# Designing a minibinder against a NinX family protein

The target is a phage protein of the NinX family from Burkholderiales, and the sequence used here may be a single domain of it. The binding site spans several strands and their neighbouring loops. The binder is a 64-residue miniprotein with two helices. All structures and outcomes described here come from computer predictions, not from experiments.

Target sequence: MKVSELEGAELDAWVAKAHGMVSMEYPIAKGKPLTQFWGYDKREGVHAGPRVAVDKFKPSADWSWGGPIIEREKIWLSDEDDSWIASCPPHVDTGTGRDLIQTGKSPLVAAMRAYVASKYGEEVPND

Starting binder sequence: SVRAEYDQVERDMEDLERIVADVRKAIRRSSGADRAREEARMRESLREHKTMLKEYERLERALQ

The two are predicted to dock like this:
Amino acid sequence: MKVSELEGAELDAWVAKAHGMVSMEYPIAKGKPLTQFWGYDKREGVHAGPRVAVDKFKPSADWSWGGPIIEREKIWLSDEDDSWIASCPPHVDTGTGRDLIQTGKSPLVAAMRAYVASKYGEEVPND
Amino acid sequence: SVRAEYDQVERDMEDLERIVADVRKAIRRSSGADRAREEARMRESLREHKTMLKEYERLERALQ
């Protein structure tokens, strides 16, 4: 799937994965559906990090989640007539690279697409 | 040919993406008027990339 086509919950999920999170499920009460959240796998000795409910982690729509990513990754944003353009620095593994440039209907959508592209390129794995 | 145009636009976009990376670094080490010039250069480069991407997508459809 092309990164340029990601939006909404699908985009937010790939942002979480790009950040190194995994989806986990926990029972919250007997007879109730499992609750899904983003977190880190503790069984591999990884330092326990914060977790957040999947339905509350919306960096493509919520500046409180998306803003820190933009600041940390130094994502450039530019307003153009009918869309926003974002440019994210290249992944360090390439040595010299090209900025990852994406567009979106909002600055957060453009920025989060650029962030995902900085980790996966123009297409994300689909299954 | 359509294929040749497609390949040329792809190369041009890749070159521009490298320019954007260099301009971003120049912005970080600049101040005052020099920084303002580099920031304008960044905006111009991103605008041009958007134009090239529209042409790239048109050519991609023509190749289907």

On the target's strands, W76, I85 and I101's neighbour T103 lie among residues of the site, and the loop from T96 to I101 carries the charged pair R98 and D99. In the starting design, the binder's first helix runs along this loop, while its second helix covers the target's W76, I85 and I101. Each variant mutates a single binder residue and is compared with the best design so far.

## E to K at position 39

What does reversing this charge on the second helix do? Predicted affinity falls sharply. The binder's E39 rests against the target's W76, but with lysine the complex cannot be modelled reliably. The loss may reflect a change in local charge or fit, though there are no new contacts to inspect. E39 stays.

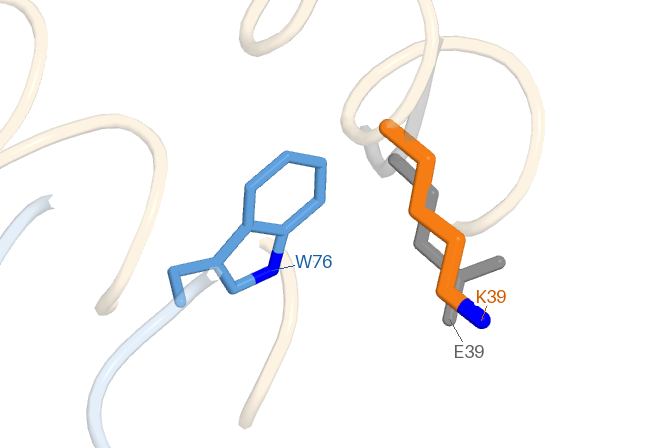
E to K at position 39 beside the target's W76, with the old side chain in gray, the new one in orange and target residues in blue. Throughout, dashed lines are the polar contacts of just the one model drawn; the discussion ignores those that don't recur across predictions.

## E to H at position 14

How does histidine compare with glutamate on the first helix? Predicted affinity rises. The binder's E14 lies against the target's R98 and forms a salt bridge with it. H14 keeps the packing and makes a hydrogen bond instead. A flat, polar ring may suit the flat end of arginine, especially as the binder's E17 already supplies a countercharge. This variant becomes the best design so far.

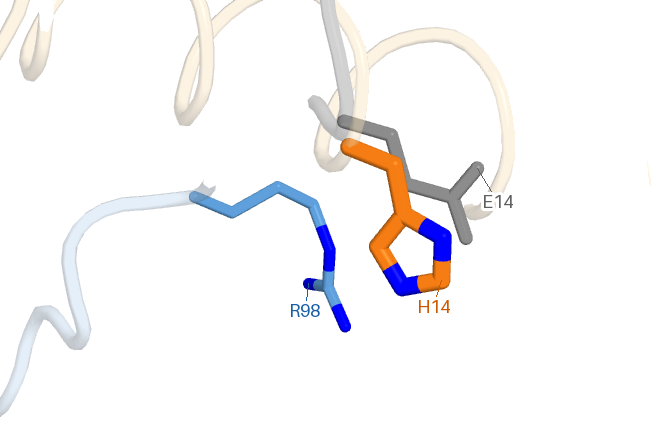
E to H at position 14, with the target's R98.

## H to F at position 49

What happens when a polar ring gives way to a nonpolar one? The mutation increases predicted affinity. The binder's H49 touches the target's I101, whereas F49 reaches both I101 and I85, and phenylalanine is plausibly a better match for these oily side chains.

The binder's E17 also settles against the target's D99 and L100 and gains a hydrogen bond to the backbone of I101. Its R18 is no longer close to the like charge of the target's R98. These shifts may contribute too, and the gain comes despite a lost salt bridge between the binder's E60 and the target's K2. F49 is carried forward alongside H14.

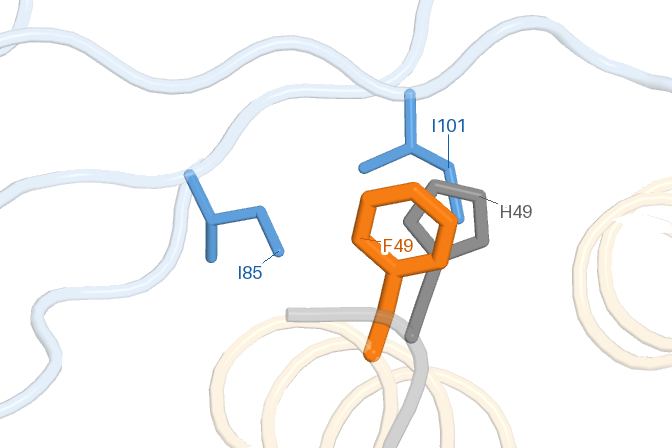
H to F at position 49, with the target's I85 and I101.

## R to K at position 43

Does it matter which positive residue sits here? Predicted affinity stays about the same. The binder's R43 only grazes the target's W76, and K43 brushes S78 just as lightly. With the charge preserved and so little contact either way, there seems to be little at stake. R43 is retained.

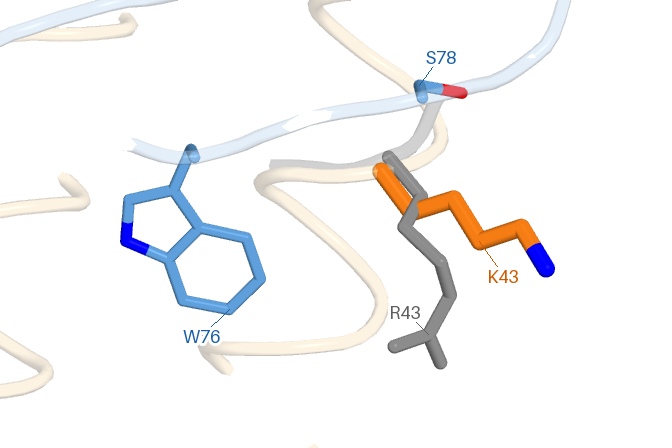
R to K at position 43, with the target's W76 and S78.

## L to R at position 53

What follows from putting a long, charged side chain in place of leucine? Predicted affinity decreases. The binder's L53 sits against the target's T103, while R53 makes only glancing contact with S4, I101 and T103. The binder's L46 also loses touch with the target's S78. Arginine appears to give up a snug fit without finding a partner for its charge, so L53 remains.

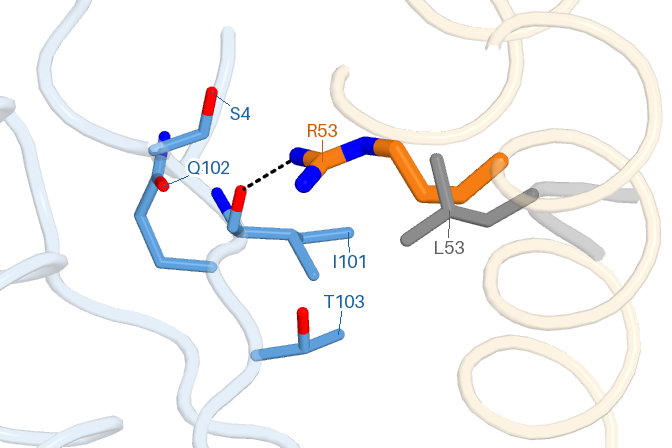
L to R at position 53, with the target's S4, I101, Q102 and T103.

## K to A at position 50

What is the effect of trimming lysine to a methyl group? Up goes predicted affinity. The binder's K50 packs against the target's E80 and hydrogen-bonds to that residue's backbone and to S83. A50 gives up those bonds and nestles against E80 and I85.

Nearby, the binder's R47 and the backbone of its R43 gain hydrogen bonds to the target's S78, and its L46 gains contact with W76, although F49 leaves I85. The smaller residue probably lets the second helix sit more closely on the strands. The best design so far now carries H14, F49 and A50.

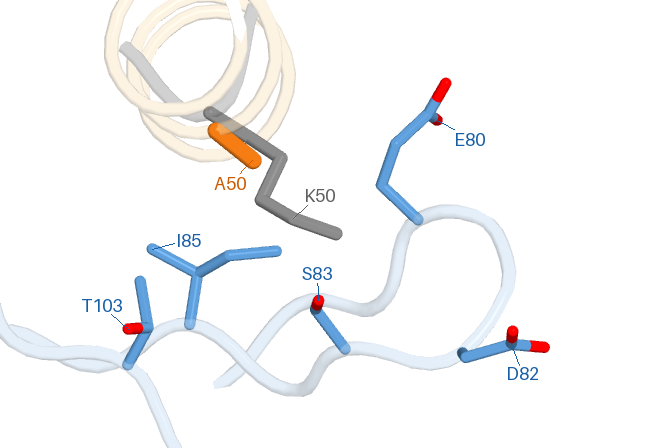
K to A at position 50, with the target's E80, D82, S83, I85 and T103.

## R to K at position 43, with A50 present

How does this swap fare in the updated binder? Again, predicted affinity is essentially unchanged. The binder's R43 now bonds to the target's S78 through its own backbone, while K43 leans on W76 instead. The two arrangements seem to be worth about the same, and R43 stays.

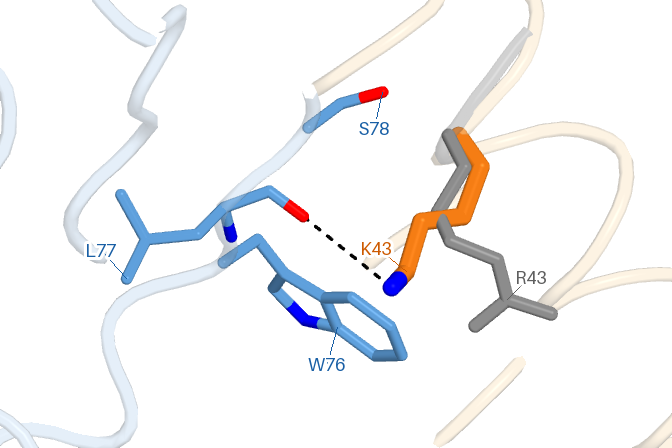
R to K at position 43, with the target's W76, L77 and S78.

## R to I at position 18

How does a branched, nonpolar residue do at this spot on the first helix? It brings a steep fall in predicted affinity. The binder's R18 lies along the target's R98 and hydrogen-bonds to the backbone of T96. I18 still touches R98, but its side chain cannot form that bond.

The binder's A21 shifts from the target's D99 to R98. On the other helix, R43 loses its bond to the target's S78, and L46 its contact with W76. This suggests that R18 helps position the whole binder, and it is kept.

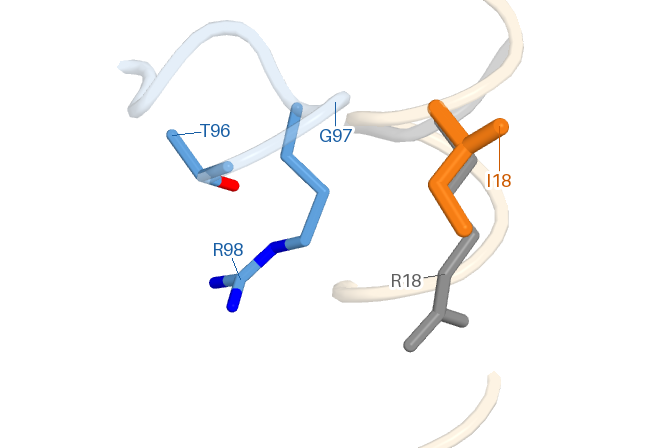
R to I at position 18, with the target's T96, G97 and R98.

## A to Y at position 21

What does a large aromatic side chain do in place of alanine? Predicted affinity falls. The binder's A21 fits against the target's D99, whereas Y21 lies on P90, G97 and R98. Lost with this move are the binder's hydrogen bonds from R18 to the target's T96 and from R43 to S78, and the packing of L46 on W76. The ring likely nudges the binder out of position. A21 stays.

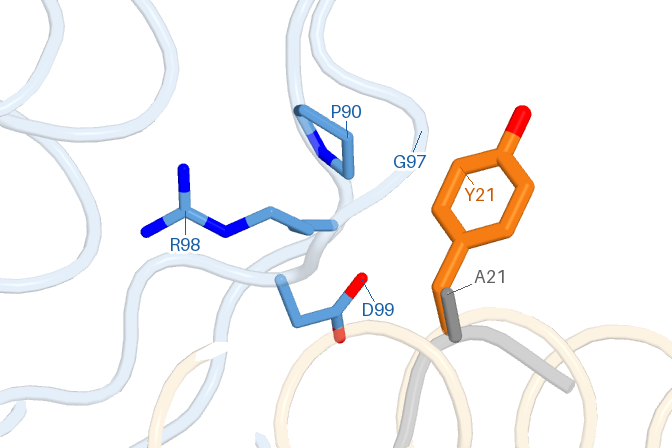
A to Y at position 21, with the target's P90, G97, R98 and D99.

## D to T at position 34

What comes of removing this negative charge from the second helix? Predicted affinity holds roughly level. Neither D34 nor T34 in the binder makes lasting contact with the target, which probably explains the indifference. The best design so far keeps D34.

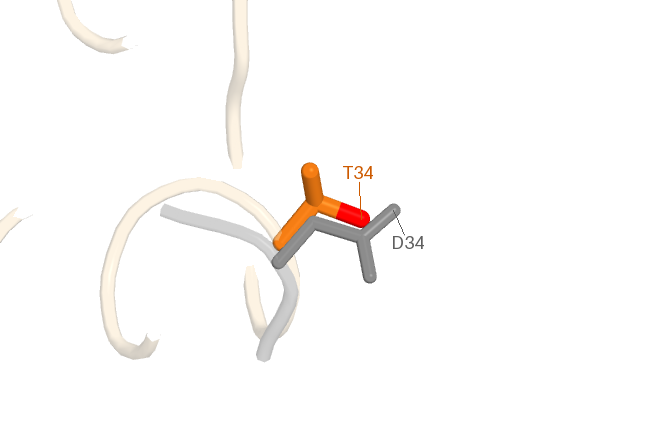
D to T at position 34, with no target residue near enough to be drawn.

## R to E at position 18

How does a negative charge compare with arginine here? There is a decrease in predicted affinity. The binder's E18 touches the target's R98 but forms no salt bridge, and the bond to the T96 backbone disappears. The other contacts shift just as they do with isoleucine.

Both replacements point to the value of arginine's hydrogen bond, as neither side chain can normally donate one. The contacts do not explain why glutamate costs less. R18 remains.

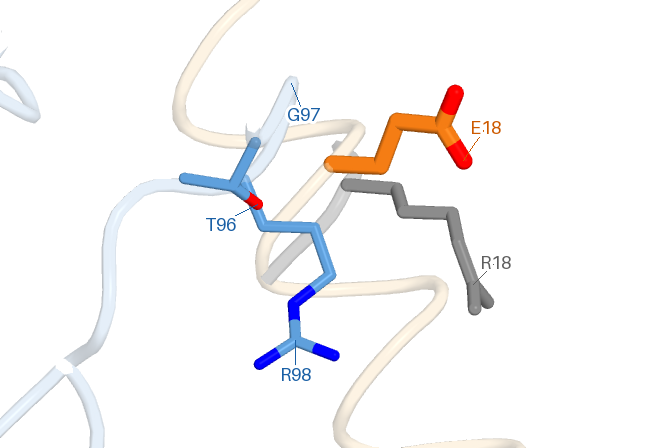
R to E at position 18, with the target's T96, G97 and R98.

## V to W at position 20

What happens when valine becomes the largest amino acid? Predicted affinity decreases drastically. The binder's V20 rests on the target's D99, and with tryptophan no dependable bound arrangement emerges. Crowding against the loop is a likely cause, though it cannot be confirmed from contacts. V20 is retained.

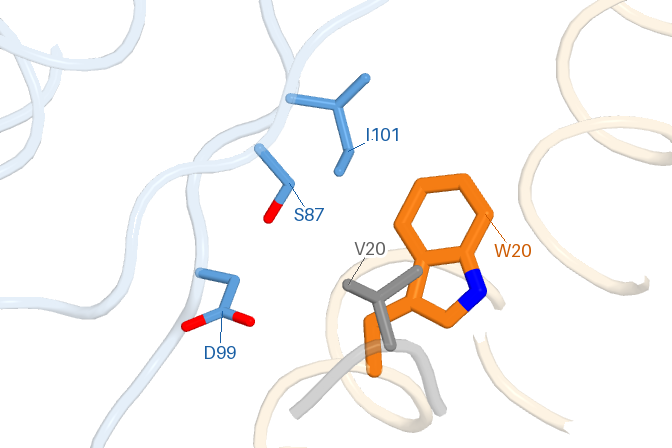
V to W at position 20, with the target's S87, D99 and I101.

## M to S at position 42

How does a short, polar residue compare with methionine? This variant's predicted affinity falls. The binder's M42 and S42 both touch the target's W76, but serine offers the ring much less nonpolar surface.

The first helix also shifts: the binder's E17 leaves the target's L100, R18 loses its bond to T96, and A21 moves from D99 to R98. New contacts, from the binder's H14 to the target's E122 and from V20 to W76, apparently do not compensate. M42 stays.

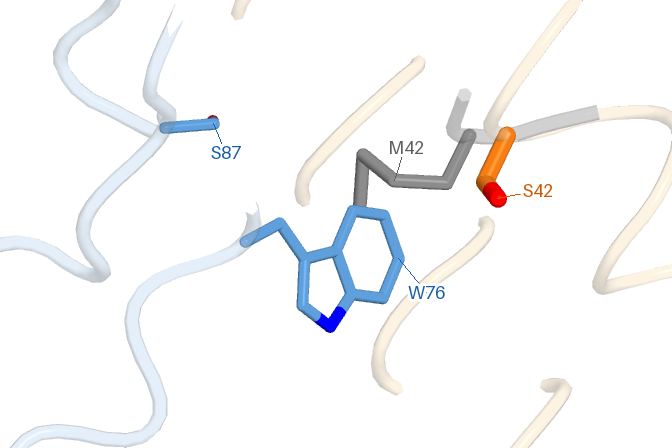
M to S at position 42, with the target's W76 and S87.

## A to L at position 21

What does a medium-sized aliphatic residue do here? Predicted affinity falls a long way. The binder's L21 meets the target's P90, where A21 meets D99. The binder's R18 loses its bond to the target's T96 and ends up near the like charge of R98, while R43 and R47 both lose their bonds to S78. The binder's R24 gains bonds to the backbone of the target's K74 and S87, which suggests a displaced helix.

Both larger residues seem to disturb the fit, but size alone cannot explain why leucine fares worse than tyrosine. A21 is kept.

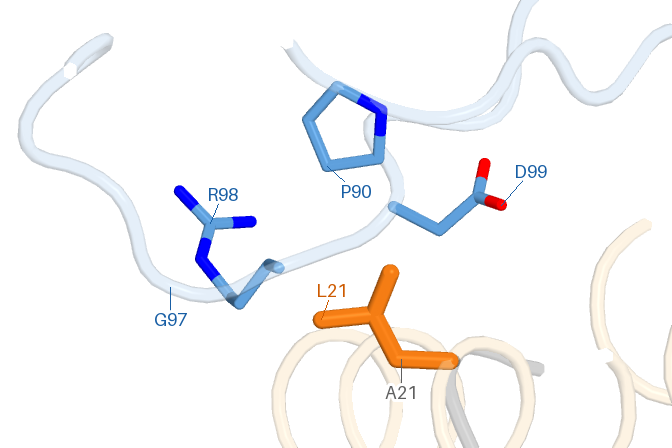
A to L at position 21, with the target's P90, G97, R98 and D99.

## I to T at position 27

What changes with a smaller, more polar branched residue? Predicted affinity decreases. The binder's I27 packs against the target's W76, which T27 scarcely reaches. The hydrogen bonds from the binder's R43 and R47 to the target's S78 vanish as well. Isoleucine's nonpolar bulk probably helps steady the binder against the ring, and I27 remains.

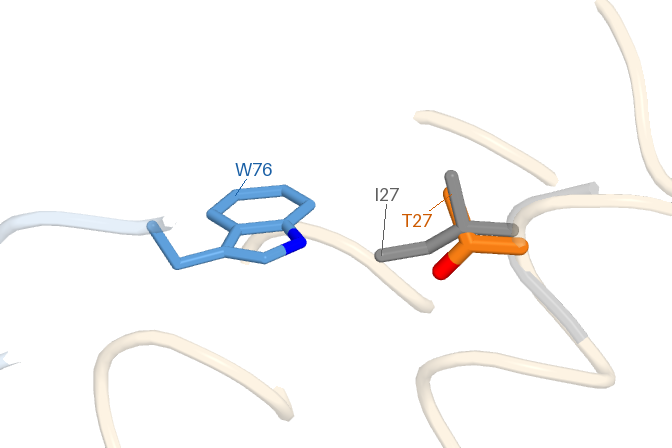
I to T at position 27, with the target's W76.

## L to K at position 46

What does a positive charge do in the middle of the second helix? The result is a large fall in predicted affinity. The binder's L46 sits among the target's W76, S78, I85 and I101, while the lysine variant yields no trustworthy model of the complex. Burying a charge in this mostly nonpolar patch would be costly, which is the likely explanation. L46 stays.

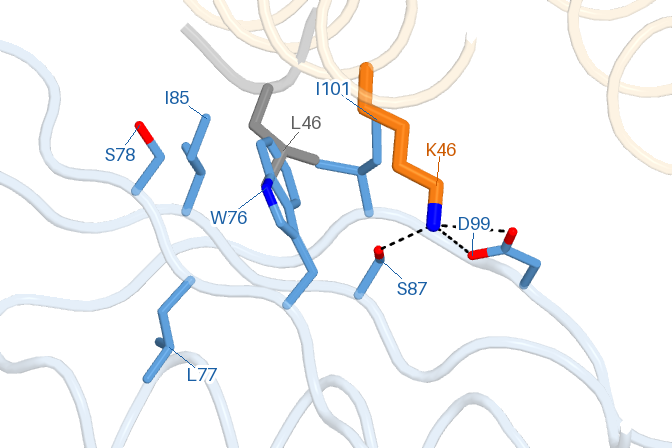
L to K at position 46, with the target's W76, L77, S78, I85, S87, D99 and I101.

## The resulting design

The best design overall combines E to H at position 14, H to F at position 49 and K to A at position 50. Its predicted affinity is far higher than that of the starting design, and its interface is modelled with confidence.

Final binder sequence: SVRAEYDQVERDMHDLERIVADVRKAIRRSSGADRAREEARMRESLREFATMLKEYERLERALQ

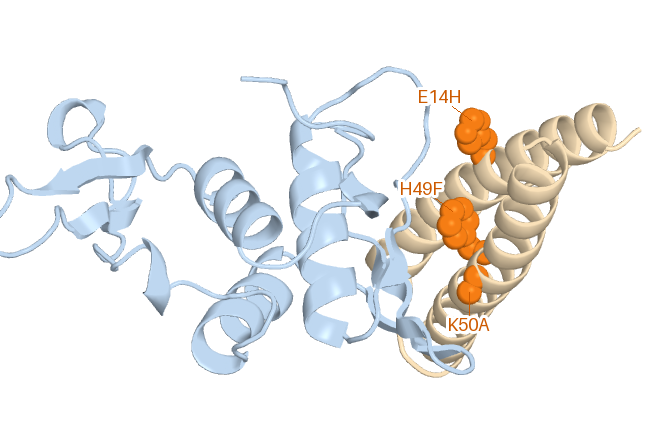
The whole final complex, with the target in pale blue, the binder in pale orange and the side chains that differ from the start as orange spheres.

## What this target wants from a binder

The predictions favor nonpolar cover for the target's W76, I85, I101 and T103. The binder's L46 is central, with I27 and M42 against W76, F49 against I101 and L53 against T103. Alanine is preferred to lysine at binder position 50, apparently because it allows a closer fit on the strands.

Along the target's loop, they favor polar partners. The binder's H14 hydrogen-bonds to R98, and its R18 to the T96 backbone. Its E17 and R24 form salt bridges with R98 and D99 respectively, though neither is tested by mutation. Binder positions 20 and 21, facing the target's D99, do best with their compact valine and alanine.

The changes to avoid in the binder, according to these predictions, are added bulk at 20 or 21, positive charge at 39, 46 or 53, small polar residues at 27 or 42, and the loss of arginine at 18. Threonine at 34 and lysine at 43 make little difference to predicted affinity.